The target is a helicase associated domain-containing protein from the Streptomyces griseus group.

Target sequence: QAFERGLGALAQWVEREGADRPVPRGAVVQVAVDGEAEPVPVRLGVWISNTKARKDRLNTDQLTSLAKLGMAWAGPASAIATVPARHALQPAPPKKTHRSSV

Starting minibinder sequence: QRRWIIRLLRRALRRLRRRGEGDEEEEEEAEAILEAYGEYFEEELKRRNPRALQVYRRLRSILKSMPSGDSRTRRAVLRIIIEMILRVLERSS

Here is the predicted structure of the unmutated complex.
Amino acid sequence: QAFERGLGALAQWVEREGADRPVPRGAVVQVAVDGEAEPVPVRLGVWISNTKARKDRLNTDQLTSLAKLGMAWAGPASAIATVPARHALQPAPPKKTHRSSV
Amino acid sequence: QRRWIIRLLRRALRRLRRRGEGDEEEEEEAEAILEAYGEYFEEELKRRNPRALQVYRRLRSILKSMPSGDSRTRRAVLRIIIEMILRVLERSS
């Protein structure tokens, strides 16, 4: 759900701004959602930051999709760097108690 | 013929948006439409919105790069492509 919506927002942003521009942290994209009368705002900049921080939880299809839409951190070189997230700024999966608690 | 293609895309999109449980028929149908009308979509995107064509090509490349299976990402990419095509075609002329 959230990944699908975020990916759609990224695709729309790239369509509007081009793949060569970095996505600002404050970027918001209005995404049409079936069953909703109005577009839903997606905080794309925040979503990208969170998704990058958790890239070790993404499967190959998800990483490929992000990389093809201009997220260099998700590309093949980064796929090599997705060797367990011990090196990715310590996503700290077991140390923090506020992960997967829900 | 354009109206027919738009109706076909709309139905495919609605089927992809249903929370059907990874039924491959909806994905195969959507891919078949993209293959059958691929040249038409490229020409229309090129004419109407070259940036959208660039994104379209990236998304189609994603589909070719995916390991198949129960990928929710594949369905998401198909939906994104179809939504983009519809936006471009429905803006008229």
């Amino acid at each position: 759900q959230a990944f699908e919506r975020g990916l759609g927002a990224l695709a729309q942003w790239v369509e509007r701004e081009g793949a060569d521009r970095p996505v600002p942290r404050g970027a918001v994209v209005q995404v049409a959602v079936d069953g909703e009368a109005e577009p839903v705002p997606v905080r794309l900049g925040v979503w990208i930051s969170n998704t990058k921080a958790r890239k070790d939880r993404l499967n190959t299809d998800q990483l490929t999709s992000l990389a093809k839409l201009g997220m260099a951190w998700a590309g093949p070189a980064s796929a090599i760097a997705t060797v367990p997230a011990r090196h990715a700024l310590q996503p700290a999966p077991p140390k923090k108690t506020h992960r997967s608690s829900v | 013929q354009r109206r027919w293609i738009i109706r076909l895309l709309r139905r495919a999109l609605r089927r992809l948006r249903r929370r059907g449980e990874g039924d491959e028929e909806e994905e195969e149908e959507a891919e078949a439409i993209l293959e059958a009308y691929g040249e038409y979509f490229e020409e229309e995107l090129k004419r109407r919105n070259p940036r959208a064509l660039q994104v379209y090509r990236r998304l189609r490349s994603i589909l070719k790069s995916m390991p198949s299976g129960d990928s929710r990402t594949r369905r998401a990419v198909l939906r994104i492509i179809i939504e983009m095509i519809l936006r471009v075609l429905e803006r008229s002329s």

Structures and binding changes alike come from computer prediction, not laboratory measurement.

## Trial 1: S65D

Q: How does the binder substitution S65D affect the predicted favourability of binding?

A: It goes up. In helix 3, S65 only grazes target T64 and K68, whereas D65 forms a salt bridge with K68, which probably explains the gain. This variant becomes the template, the best design so far, on which further substitutions are made.

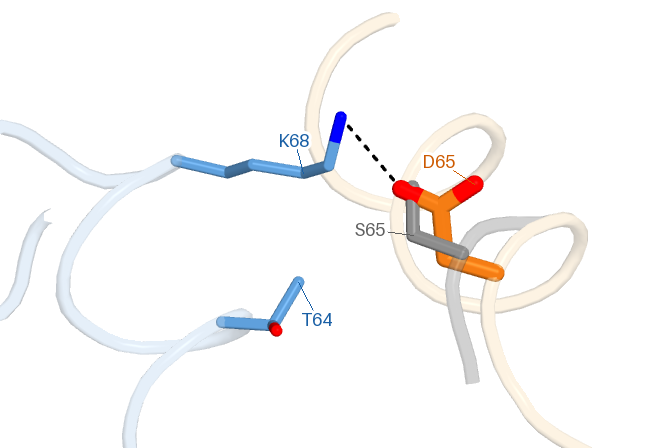
S65D beside target T64 and K68, with the old side chain gray, the new one orange and target residues blue. Only one of the repeated predictions is pictured each time, with dashes for its possible hydrogen bonds; the discussion ignores those that don't recur across predictions.

## Trial 2: R87Q

Q: Would R87Q make the template a stronger or a weaker binder?

A: Far weaker, by prediction. R87, in helix 4, rests against target Q12 and forms a salt bridge with target E15. The variant has no reliably modelled binding position, perhaps because neutral glutamine cannot keep that charge pair.

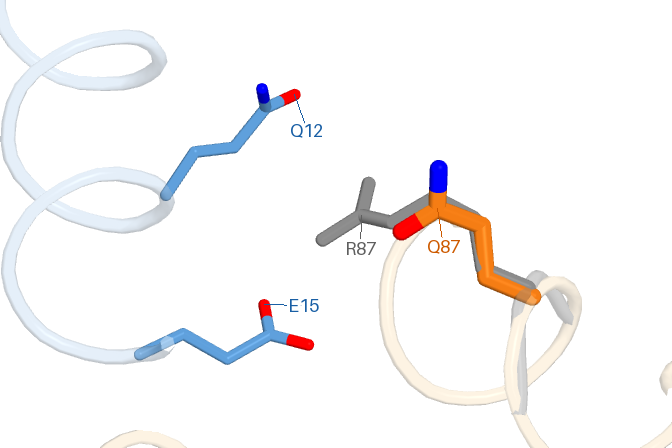
R87Q overlaid on the template's pose, near target Q12 and E15.

## Trial 3: A76R

Q: Is A76R likely to hurt the interaction?

A: Yes, it is predicted to hurt badly. A76, in helix 4, sits against target E4. Arginine would complement that charge, yet the modelled complex becomes uncertain, suggesting too little room for a long side chain.

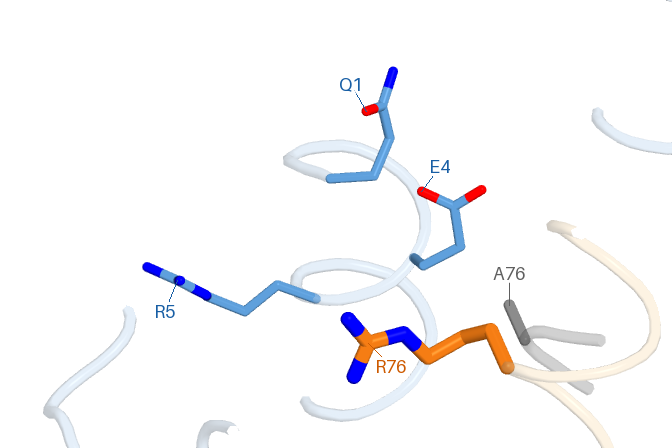
A76R with target Q1, E4 and R5.

## Trial 4: V77Q

Q: Is V77Q likely to be harmful to binding?

A: Yes, the predicted harm is large. V77, in helix 4, only brushes target L7 and S65, so its contacts hardly explain why no convincing complex emerges. Polar glutamine may disturb the binder's own hydrophobic packing.

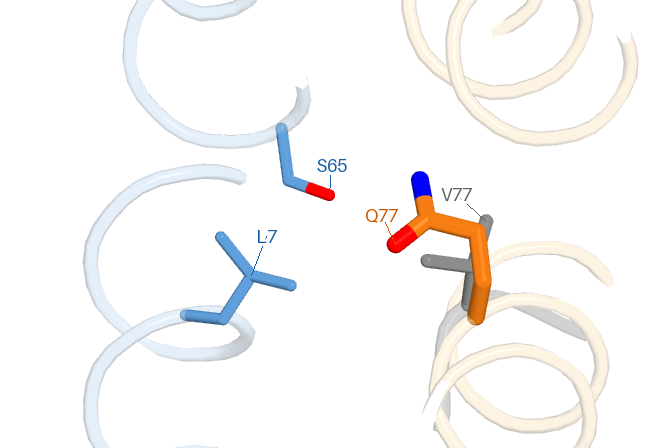
V77Q overlaid on the template's pose, near target L7 and S65.

## Trial 5: R51K, L59I and D70M

Q: What do R51K, L59I and D70M together do to predicted affinity?

A: It falls sharply. In the template's helix 3, R51 lies against target E15, R16 and E17 and hydrogen-bonds to the R16 backbone, while L59 touches target L69. The binder's loop residue D70 sits near the like-charged target D61. Methionine would remove that repulsion, but the variant cannot be placed reliably, and no single substitution can be blamed.

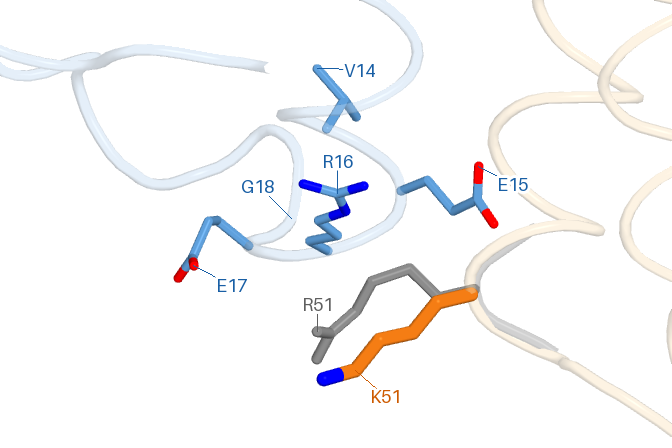
R51K overlaid on the template's pose, beside target V14 through G18.

## Trial 6: L59Y

Q: Hypothetically, would L59Y strengthen or weaken binding?

A: It is predicted to weaken it greatly. L59 makes a hydrophobic contact with target L69, and with tyrosine the docking becomes uncertain. The larger, polar-tipped ring may not fit a space suited to leucine.

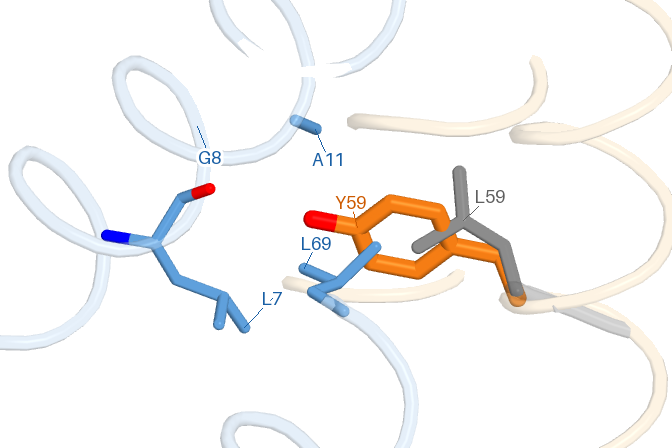
L59Y overlaid on the template's pose, among target L7, G8, A11 and L69.

## Trial 7: R51A

Q: Should we expect R51A to hurt the interaction?

A: Yes, the computed loss is large, and no dependable binding arrangement remains. Alanine lacks both the reach to lie along target E15 to E17 and a side-chain donor for the target R16 backbone. Either could matter.

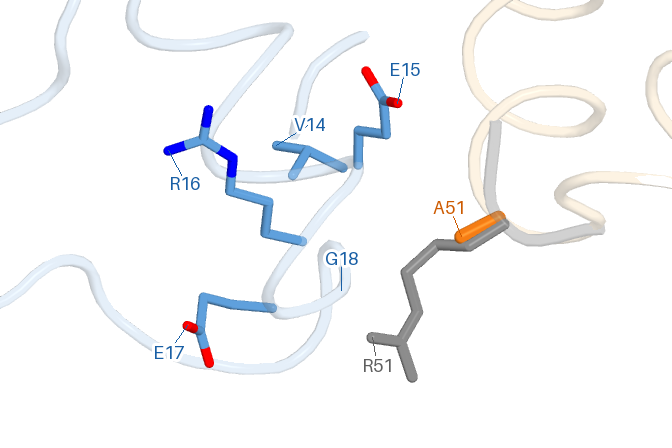
R51A overlaid on the template's pose, beside target V14 through G18.

## Trial 8: I80A

Q: Is I80A likely to harm binding?

A: Yes, severely, according to the prediction. I80, in helix 4, nestles against target L7 and G8, while A80 only skims target G8 and A11. Glycine has no side chain, so the binder probably needs bulk to fill the space over G8. New contacts from binder R51 to target G18, and from binder P67 to target T60 and D61, do not compensate.

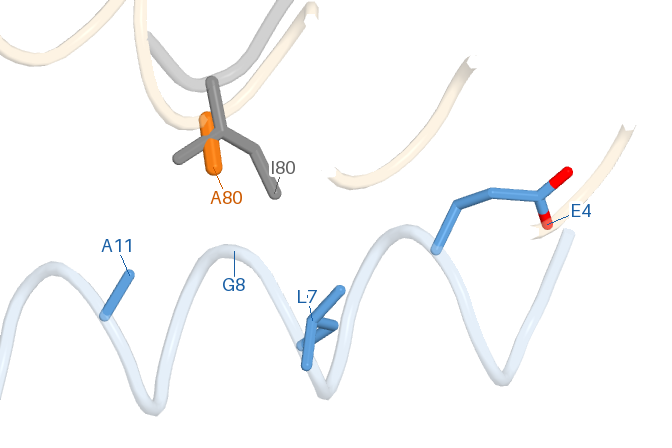
I80A with target E4, L7, G8 and A11.

## Trial 9: V55Q

Q: How does predicted binding strength respond to V55Q?

A: It drops steeply. V55, in helix 3, fits against target A11, V14 and E15, but the variant has no trustworthy placement. This partly hydrophobic patch probably suits compact valine better than a longer, polar side chain.

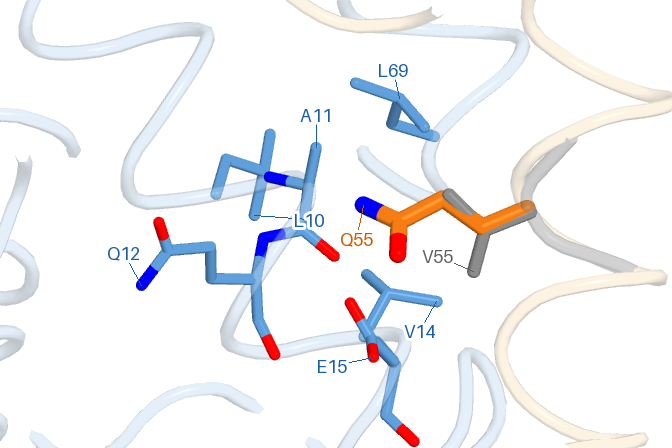
V55Q overlaid on the template's pose, near target A11, V14 and E15.

## Trial 10: N49E, R51W and R79K

Q: Would N49E, R51W and R79K together make a better or worse binder?

A: A far worse one, by prediction, with no clear binding mode. In the template, loop residue N49 grazes target E15, R51 hydrogen-bonds to the target R16 backbone, and R79 in helix 4 lightly touches target E4. Glutamate might repel E15, and tryptophan might lose the hydrogen bond, but their effects cannot be separated.

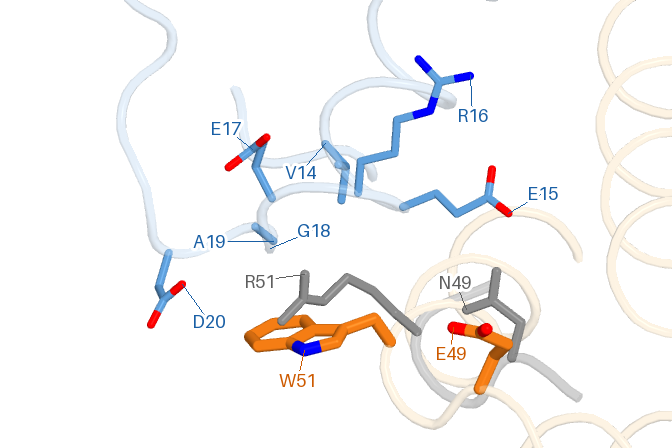
R51W and N49E with target V14 through D20.

## Trial 11: E83R

Q: Is E83R expected to hurt the interaction?

A: No, it is predicted to help greatly. E83, in helix 4, has no lasting target contact, whereas R83 forms salt bridges with target E4 and D34. Reversing the charge beside these acids probably drives the gain. Elsewhere, binder P67 gains contacts with target T60, D61 and T64, while binder R51 loses touch with target E17 and binder R72 loses its bridge to E4. E83R joins S65D in the template.

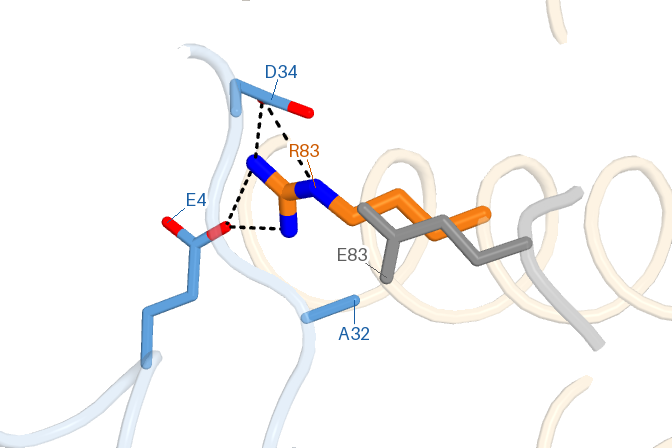
E83R with target E4, A32 and D34.

## Trial 12: R51I

Q: Is R51I likely to be detrimental to binding?

A: Yes, the predicted penalty is large, and the binder's placement becomes unreliable. In the template, R51 still touches target E15 and hydrogen-bonds to the target R16 backbone. Isoleucine's side chain cannot make that bond, so hydrophobic bulk alone seems insufficient.

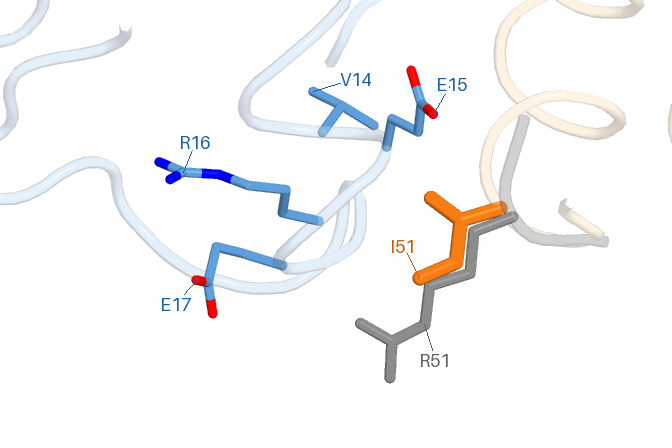
R51I overlaid on the template's pose, beside target V14 through E17.

## Trial 13: R51E

Q: How is the computed favourability of binding affected by R51E?

A: It goes far down, leaving no credible modelled complex. Glutamate cannot replace arginine's hydrogen bond to the target R16 backbone and may repel target E15. Alanine, isoleucine and glutamate all lack a long, positive hydrogen-bond donor, a plausible common cause.

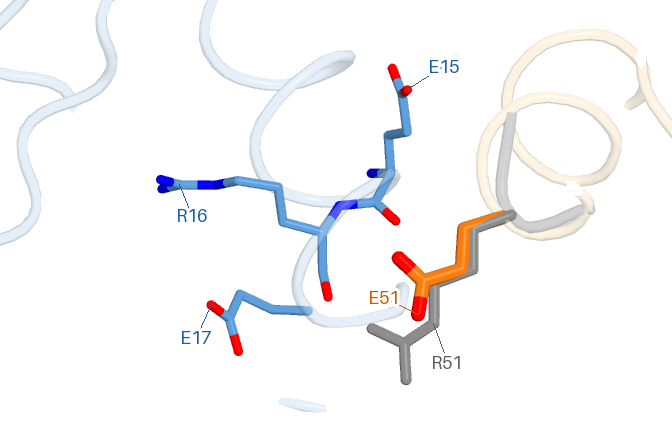
R51E overlaid on the template's pose, beside target E15, R16 and E17.

## Trial 14: T73M

Q: Hypothetically, would T73M tighten or loosen the template's hold on the target?

A: Neither, as predicted binding stays about the same. T73, in helix 4, contacts target D61 and Q62, and methionine keeps both while reaching target F3. Binder R51 also meets target G18, but binder N49 loses a hydrogen bond to target E15, and binder P67 loses contact with target T60 and T64. These changes may cancel out. The template keeps T73.

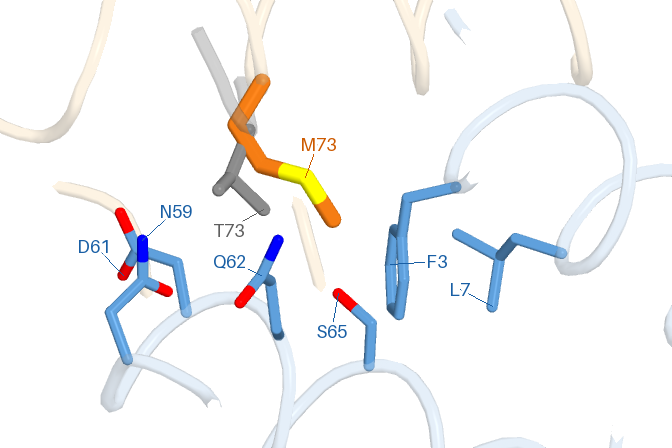
T73M with target F3, D61 and Q62.

## Trial 15: R58I, R72E and R79K

Q: Are R58I, R72E and R79K together likely to hurt the interaction?

A: No, they are predicted to help. In helix 3, R58 hydrogen-bonds to the target K68 backbone and touches target L69, while I58 gives up the bond and rests against both. In helix 4, R72 grazes target Q1, and E72 has no persistent target contact. K79 keeps R79's salt bridge to target E4 and adds one to target D34. Binder I62 also gains contact with L69 as binder L59 loses it. Packing and charge pairing may both contribute, but no substitution is isolated. All three enter the template.

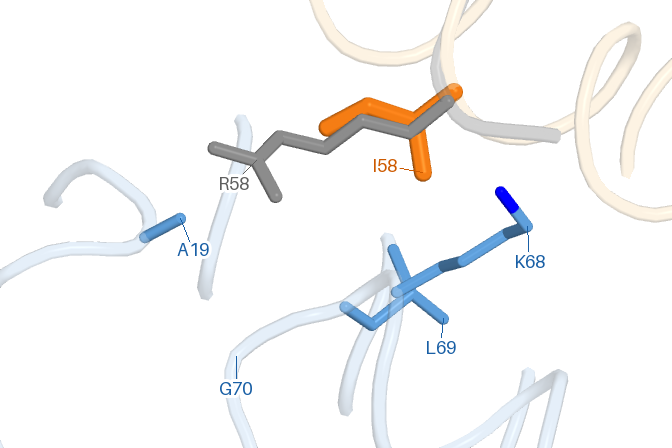
R58I with target A19, K68, L69 and G70.

## Trial 16: N49R

Q: Is N49R likely to be harmful to binding?

A: No, it is predicted to be roughly neutral. The hydrogen bond from N49 to target E15 becomes a salt bridge. Binder R87 already pairs with E15, so another positive charge may add little. The template keeps N49.

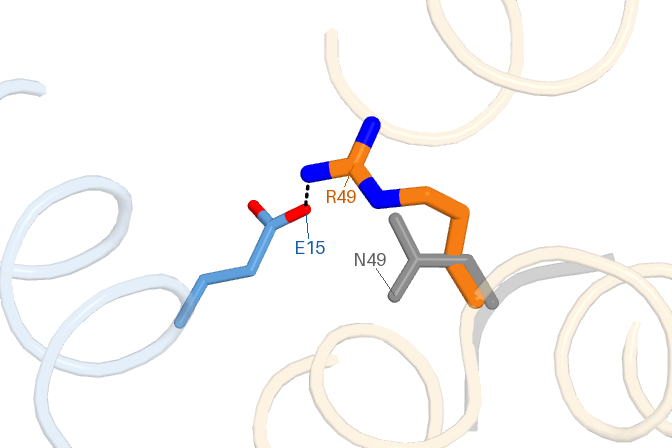
N49R with target E15.

## What this target wants

The best design carries R58I, S65D, R72E, R79K and E83R, and is predicted to bind far better than the starting design.

Final sequence: QRRWIIRLLRRALRRLRRRGEGDEEEEEEAEAILEAYGEYFEEELKRRNPRALQVYRILRSILKDMPSGDSETRRAVLKIIIRMILRVLERSS

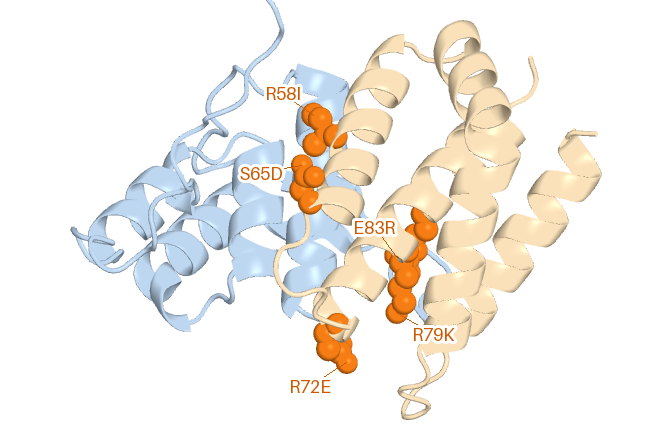
The final complex, with the target pale blue, the binder pale orange and the substituted side chains as orange spheres.

The predictions favour complementary charges: arginine at binder position 83 for target E4 and D34, arginine at 87 for target E15, and aspartate at 65 for target K68. They also favour arginine at 51, which reaches the target R16 backbone. Isoleucine at 58, glutamate at 72 and lysine at 79 are supported only as a group.

For packing, they favour binder V55 against target A11 and V14, I80 over target L7 and G8, small A76 beside target E4, and keeping binder L59 and V77. Binder positions 49 and 73 tolerate arginine and methionine, respectively, without clear benefit.

They disfavour replacing the binder's R51, neutralising R87, shrinking I80, putting glutamine at 55 or 77, and adding bulk at 59 or 76, even when the added charge looks complementary.